Student: The target is a Cro/C1-type helix-turn-helix DNA-binding domain protein from Peptoniphilus, possibly just one domain of it, and the binder is a nanobody.

Target sequence: MLNILKLKGKVAEQNLNMTSLSKKIGMDKNTLYRKISNDGEKLNLGDIKDICKALELSFEDACTIFMNM

Starting nanobody: QVQLVESGGGVVQPGRSLRLSCAASGFTSSIFLMGWYRQAPGKQRELVARILVVGGLTNYADSVKGRFTISRDNSKNTMYLQMNSLKPEDTAVYYCAAAKVGSGPSDPPHWGQGTQVTVSS

What is the site like?

Tutor: It is a largely helical, hydrophobic surface. Phe32 in the binder's CDR1 loop rests against target Ile48, Ala62, Cys63, Phe66 and Met67. Binder Leu33 and several CDR2 residues gather around target Phe59, while CDR3 reaches target Met1, Ile48 and Phe66. Numbering is sequential along each chain, not by an antibody scheme. Every structure and outcome here is a computer prediction, with nothing measured in a lab.

Student: The starting nanobody is the current lead. If Leu57Tyr were the only difference, would binding remain the same?

Tutor: Yes, it is predicted to stay about the same. Binder Leu57 lies against target Phe59. Tyrosine keeps that contact and also touches target Leu57, hydrogen bonding to its backbone. The extra bond brings no evident benefit, perhaps because it only replaces one to water, and the replacement is not kept.

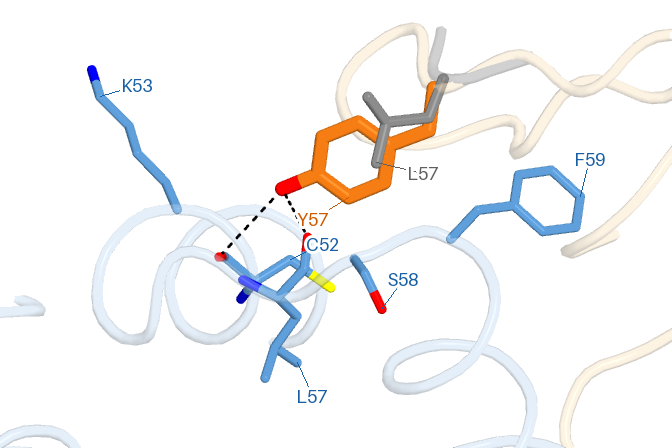
Leu57Tyr near target Leu57 and Phe59, with the old side chain gray, the new one orange and target residues blue. Here and below, any dashes link polar atoms that lie close in one sampled model; the description keeps to bonds found in a majority of the models.

Student: Is Phe32Ile + Leu33Met + Asn59Met harmful or helpful?

Tutor: Harmful, the prediction suggests. The original residues cover target Ile48, Phe59, Phe66 and Met67, among others, and this candidate cannot be placed reliably on the target. Losing the broad ring of binder Phe32 may matter, but the three effects cannot be separated.

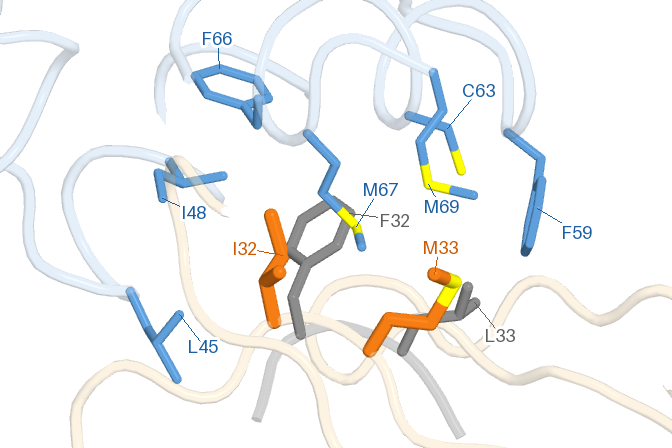
Phe32Ile and Leu33Met beside target Ile48, Phe59, Phe66 and Met67.

Student: Suppose Phe32Val + Ser103Trp + Gly104Arg were introduced. What would happen to binding?

Tutor: It is expected to weaken. Valine is much smaller than binder Phe32, while two bulky side chains arrive where CDR3 only grazes the target around Met67. No dependable bound arrangement emerges, so lost packing and crowding are both just possibilities.

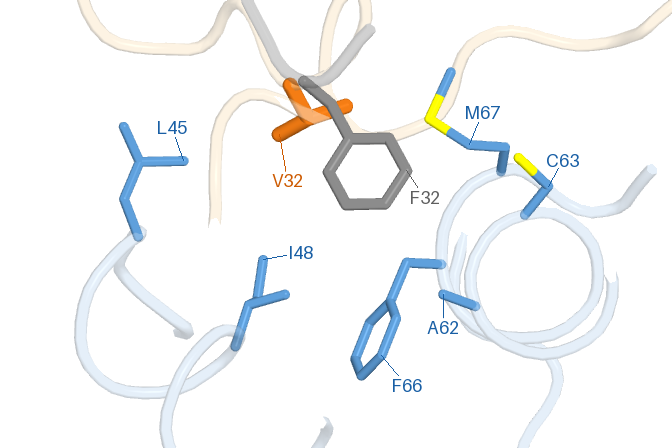
Phe32Val among target Ile48, Ala62, Cys63, Phe66 and Met67.

Student: Is Leu57Phe an improvement or a regression over the current lead?

Tutor: Neither; its predicted binding is on par, so leucine stays. The ring meets target Phe59 as leucine does, and binder Phe32 loses touch with target Cys63. Leucine, tyrosine and phenylalanine seem to serve about equally here.

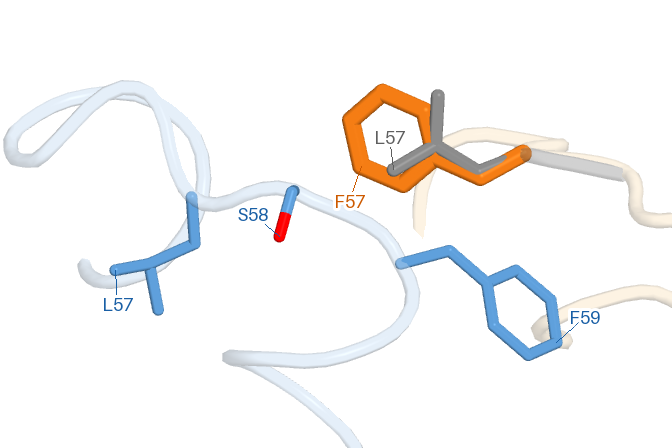
Leu57Phe next to target Leu57, Ser58 and Phe59.

Student: With Leu33Phe + Arg50Leu + Gly102Phe as the only differences, would binding be unchanged?

Tutor: No, it is predicted to decrease. In the current lead, Leu33 and Arg50 lean on target Phe59, and the binder's Gly102 forms backbone hydrogen bonds with target Met1 and Phe66. This candidate alters both patches, and its position is too uncertain to blame any one replacement.

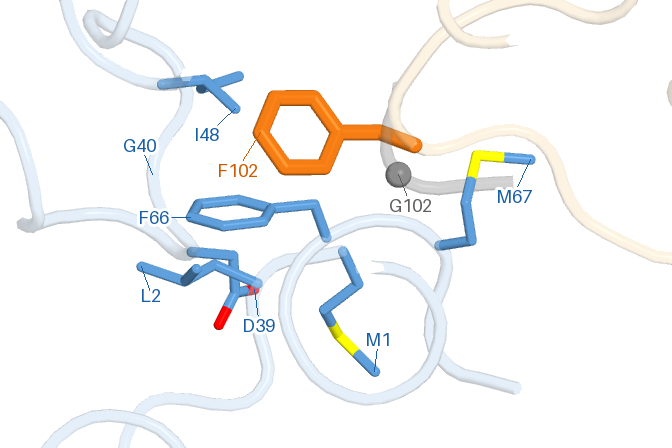
Gly102Phe with target Met1, Leu2, Gly40 and Phe66.

Student: Does Arg50Glu harm or help?

Tutor: It apparently harms modelled binding. Binder Arg50 lies against target Phe59, whereas the glutamate candidate has no trustworthy placement. Arginine's long chain and flat, positive tip generally suit an aromatic ring, and a shorter, negative side chain is probably a poor substitute.

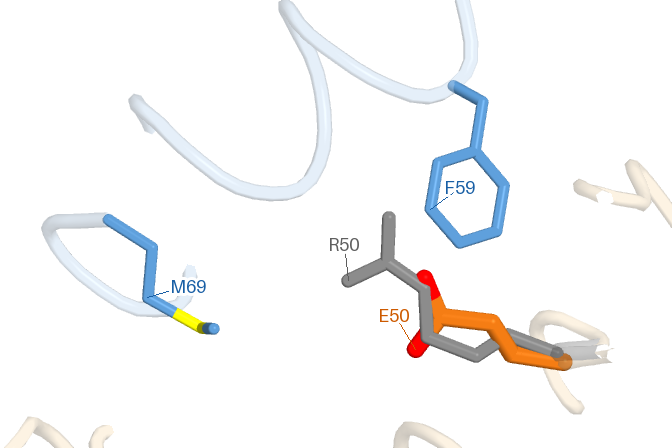
Arg50Glu near target Phe59 and Met69.

Student: What would happen if Val53Thr were introduced?

Tutor: Binding is predicted to improve, and this becomes the current lead. Binder Val53 has no stable contact with the target, and threonine only brushes target Leu45. The contacts do not explain the gain.

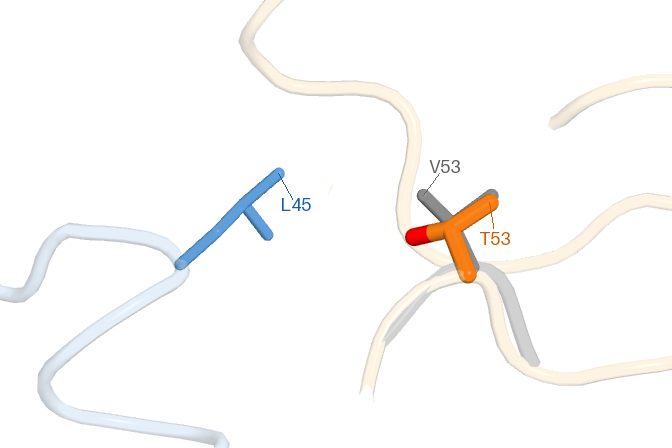
Val53Thr beside target Leu45.

Student: Is Gly102Phe on its own an improvement or a regression?

Tutor: A large predicted improvement, and it is carried forward. The backbone hydrogen bonds to target Met1 and Phe66 persist, and where glycine has no side chain, the ring nestles among target Met1, Leu2, Gly40, Leu43, Ile48 and Phe66. Binder Val101 also gains target Leu45, while binder Phe32 gives up target Ala62. Filling a hydrophobic pocket is the likely reason. The same replacement appears in the earlier triple with Leu33Phe + Arg50Leu, so a losing combination can conceal a useful member.

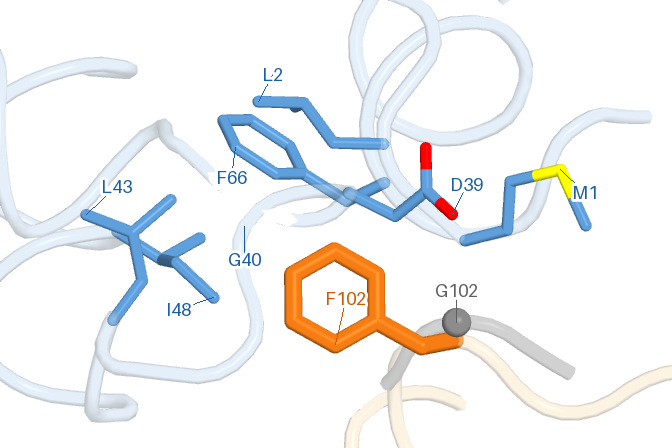
Gly102Phe among target Met1, Leu2, Gly40, Leu43, Ile48 and Phe66.

Student: If Thr53Tyr + Asn59Leu + Ala99Gln were added, would binding remain the same?

Tutor: No, it is computed to increase, and all three join the current lead. Binder Tyr53 lies against target Leu45 and Lys49, binder Leu59 keeps asparagine's contact with target Phe59, and binder Gln99 settles on target Met67, which alanine hardly reaches. Nearby, binder Leu52 gains target Cys63, and binder Val54 trades target Leu45 for Cys52. Broader coverage plausibly helps, though this candidate alone cannot divide the credit.

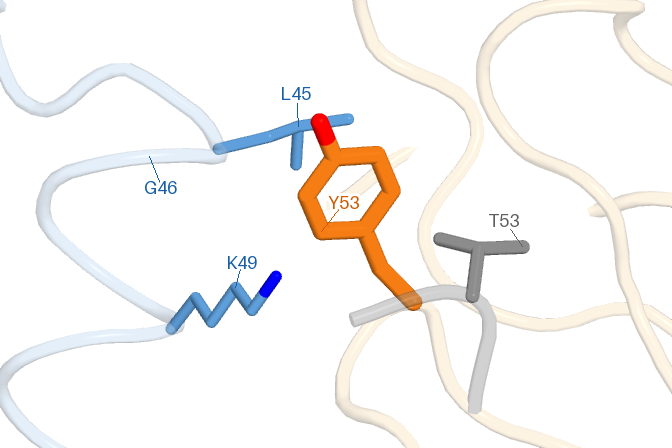
Thr53Tyr beside target Leu45, Gly46 and Lys49.

Student: Is Phe102Leu harmful or helpful?

Tutor: Neither, going by the prediction, so phenylalanine stays. Leucine retains both backbone bonds and still packs against target Leu2, Gly40 and Phe66, though not Met1, Leu43 or Ile48. Binder Phe32 also loses target Phe66. Leucine may bury enough of the pocket despite its shorter reach.

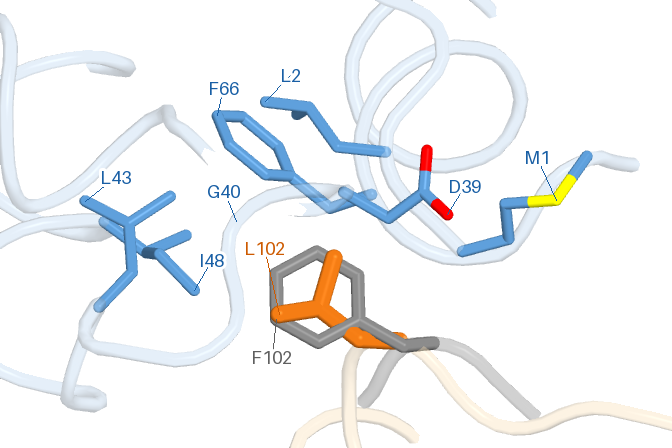
Phe102Leu with target Leu2, Gly40, Leu43 and Phe66.

Student: Suppose the binder carried Tyr53Val + Val101Met + Phe102Val. What then?

Tutor: Predicted binding weakens sharply, and no reliable complex remains to inspect. Small valines replace the rings facing target Leu45 and Lys49 and the pocket by target Leu2. Meanwhile, a longer methionine must fit where binder Val101 meets target Leu45, Ile48 and Phe66. Any of these could contribute.

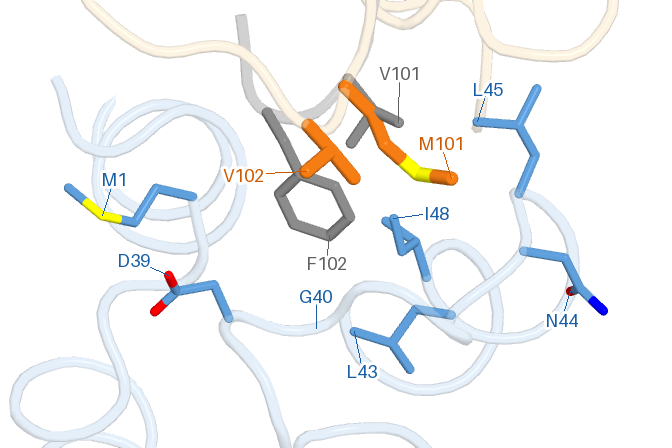
Phe102Val and Val101Met near target Met1, Leu43, Leu45 and Ile48.

Student: Is Tyr53Thr alone an improvement or a regression?

Tutor: A regression in modelled binding. Threonine merely skims target Leu45 and loses Lys49, and the contacts of binder Leu52 with target Cys63 and binder Val54 with target Cys52 disappear too. This isolates a contribution from tyrosine, which may also help seat its CDR2 neighbors.

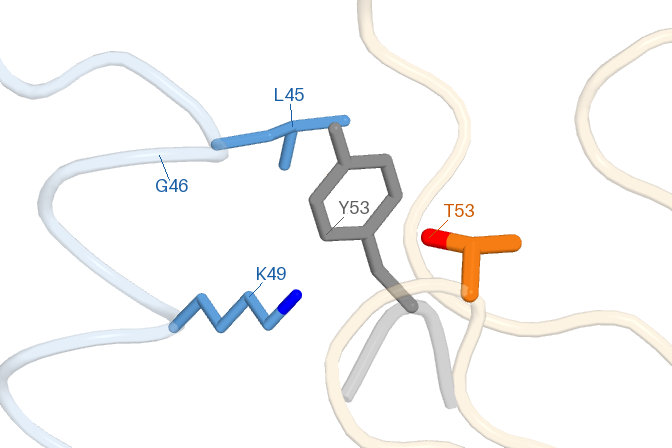
Tyr53Thr next to target Leu45, Gly46 and Lys49.

Student: If Phe102Gly were the only difference, would binding hold steady?

Tutor: No, it is expected to fall. Glycine keeps the backbone bonds to target Met1 and Phe66, but the side-chain packing vanishes and binder Val101 loses target Leu45. That supports pocket filling as the source of the advantage.

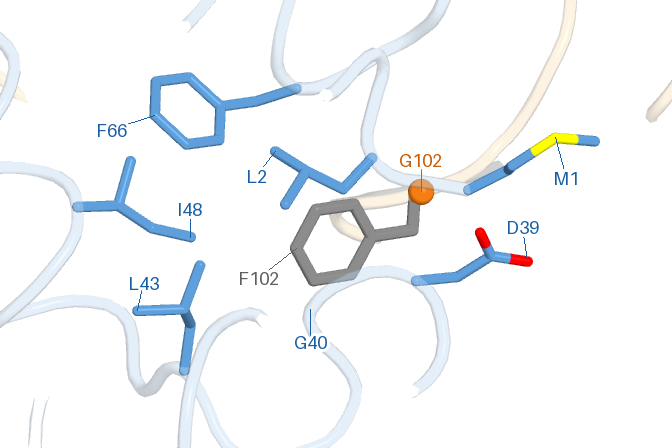
Phe102Gly among target Met1, Leu2, Leu43 and Phe66.

Student: Would Tyr53Phe + Val54Asp + Thr58Trp be harmful or helpful?

Tutor: Very harmful, according to the prediction, which leaves the binder's placement unresolved. Binder Val54 sits against target Lys49, Cys52 and Lys53. Aspartate might seem suited to lysines, but their stems are nonpolar, and burying a charge there could be costly. Yet binder Tyr53 also loses its hydroxyl, and bulky tryptophan replaces a threonine that scarcely meets target Phe59, so the cause stays open.

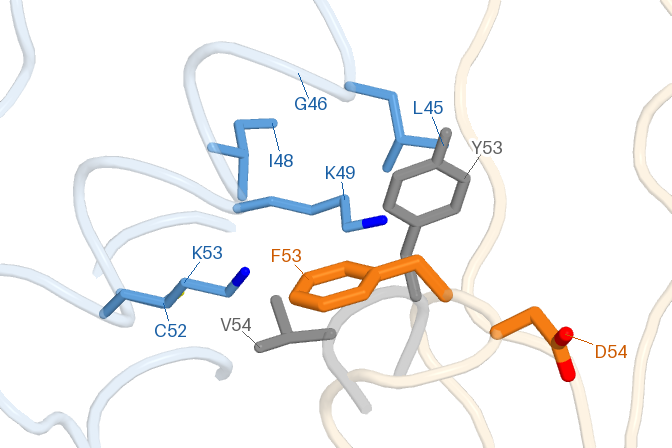
Tyr53Phe and Val54Asp beside target Leu45, Lys49, Cys52 and Lys53.

Student: Suppose Arg50Leu were introduced by itself. How would binding respond?

Tutor: It is predicted to weaken greatly. Leucine still touches target Phe59, but binder Leu33 no longer does, a small change for so large a drop. Since glutamate also fares poorly, arginine's length or positive charge may supply something that neither substitute can.

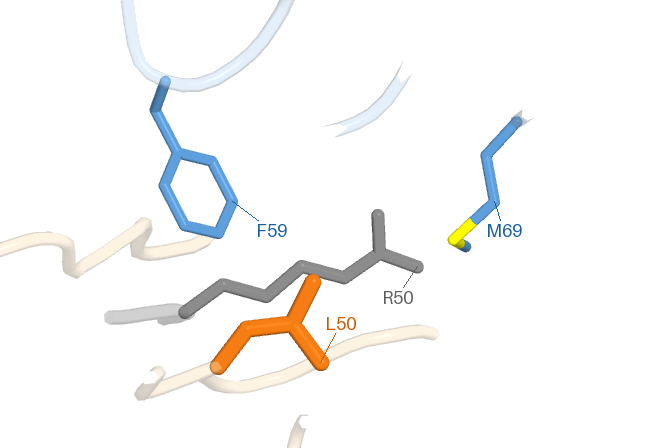
Arg50Leu near target Phe59 and Met69.

Student: Is Ile31Leu + Leu52Gln + Leu57Ser an improvement or a regression?

Tutor: A large computed regression. Binder residue 31 grazes target Leu45 either way. Binder Gln52 gains a hydrogen bond to the backbone of target Phe59 but loses target Cys63, and binder Phe32 loses target Phe66. Both Gln52 and Ser57 of the binder still touch target Phe59, yet polar groups probably cover its ring less favorably than leucines do.

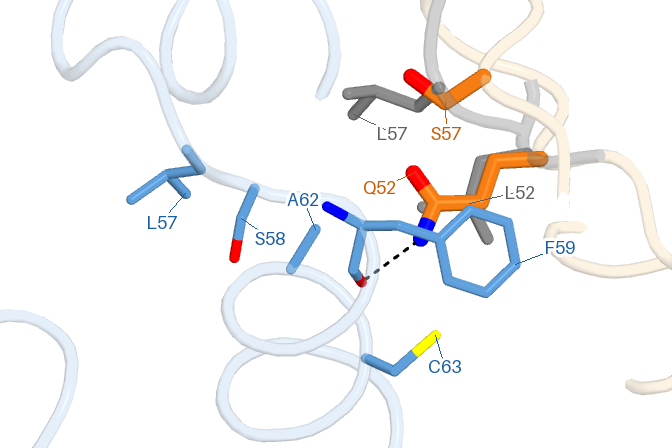
Leu52Gln and Leu57Ser around target Phe59, Ala62 and Cys63.

Student: Would binding remain the same with only Val101Leu?

Tutor: No, a decrease is predicted. Leucine keeps valine's contacts with target Leu45 and Ile48 but loses Phe66, and binder Phe102 loses target Ile48. The longer side chain seems to disturb the fit of its neighbor.

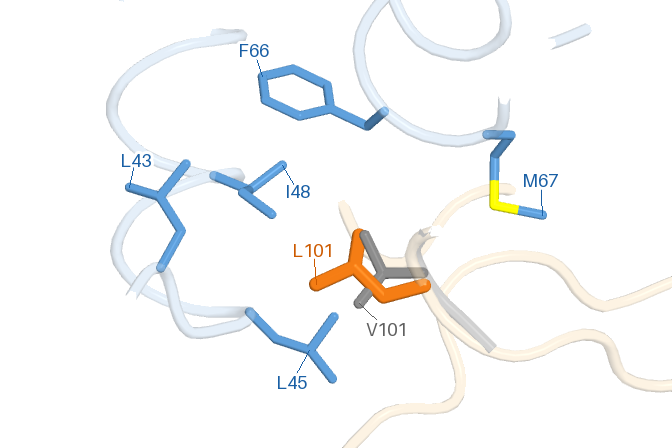
Val101Leu among target Leu45, Ile48 and Phe66.

Student: Is Leu59Asn + Lys100Glu + Phe102Leu harmful or helpful?

Tutor: Markedly harmful in the prediction, with no credible bound position. Phe102Leu is tolerated alone, so suspicion falls on the others or on the combination. Asparagine puts a polar group back beside target Phe59, and glutamate reverses the charge of a residue lightly touching target Met67. Neither is isolated here.

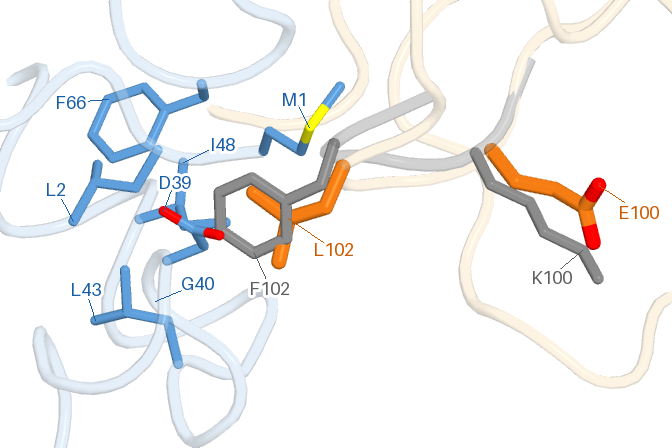
Phe102Leu and Lys100Glu, shown with target Met1, Leu2, Asp39 and Phe66.

Student: Which candidate is best overall?

Tutor: The one differing from the start by Val53Tyr + Asn59Leu + Ala99Gln + Gly102Phe. It is predicted to bind far better than the starting nanobody, with a confidently modelled interface.

Its sequence: QVQLVESGGGVVQPGRSLRLSCAASGFTSSIFLMGWYRQAPGKQRELVARILYVGGLTLYADSVKGRFTISRDNSKNTMYLQMNSLKPEDTAVYYCAAQKVFSGPSDPPHWGQGTQVTVSS

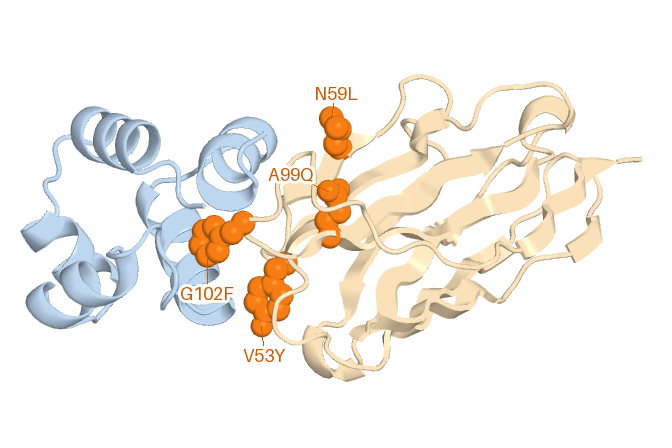
The whole complex, with the target pale blue, the binder pale orange and side chains that differ from the start as orange spheres.

Student: So what does this target want from a binder?

Tutor: The predictions favor well-fitted hydrophobic coverage. In CDR3, they prefer phenylalanine or leucine at 102, in the pocket by target Leu2, Gly40 and Phe66, with its backbone hydrogen bonds intact and a compact valine at 101. In CDR2, they favor tyrosine at 53 against target Leu45 and Lys49, and arginine at 50 against target Phe59, while position 57 accepts leucine or an aromatic ring. Binder Phe32, Leu33, Leu52, Val54, Leu59 and Gln99 complete the interface, though the evidence for them comes only from grouped replacements.

They disfavor glycine at binder position 102, leucine at 101, and glutamate or leucine at 50. Less certainly, they argue against shrinking binder Phe32 or making the nonpolar CDR2 contacts polar or charged, even when a new hydrogen bond comes with the change.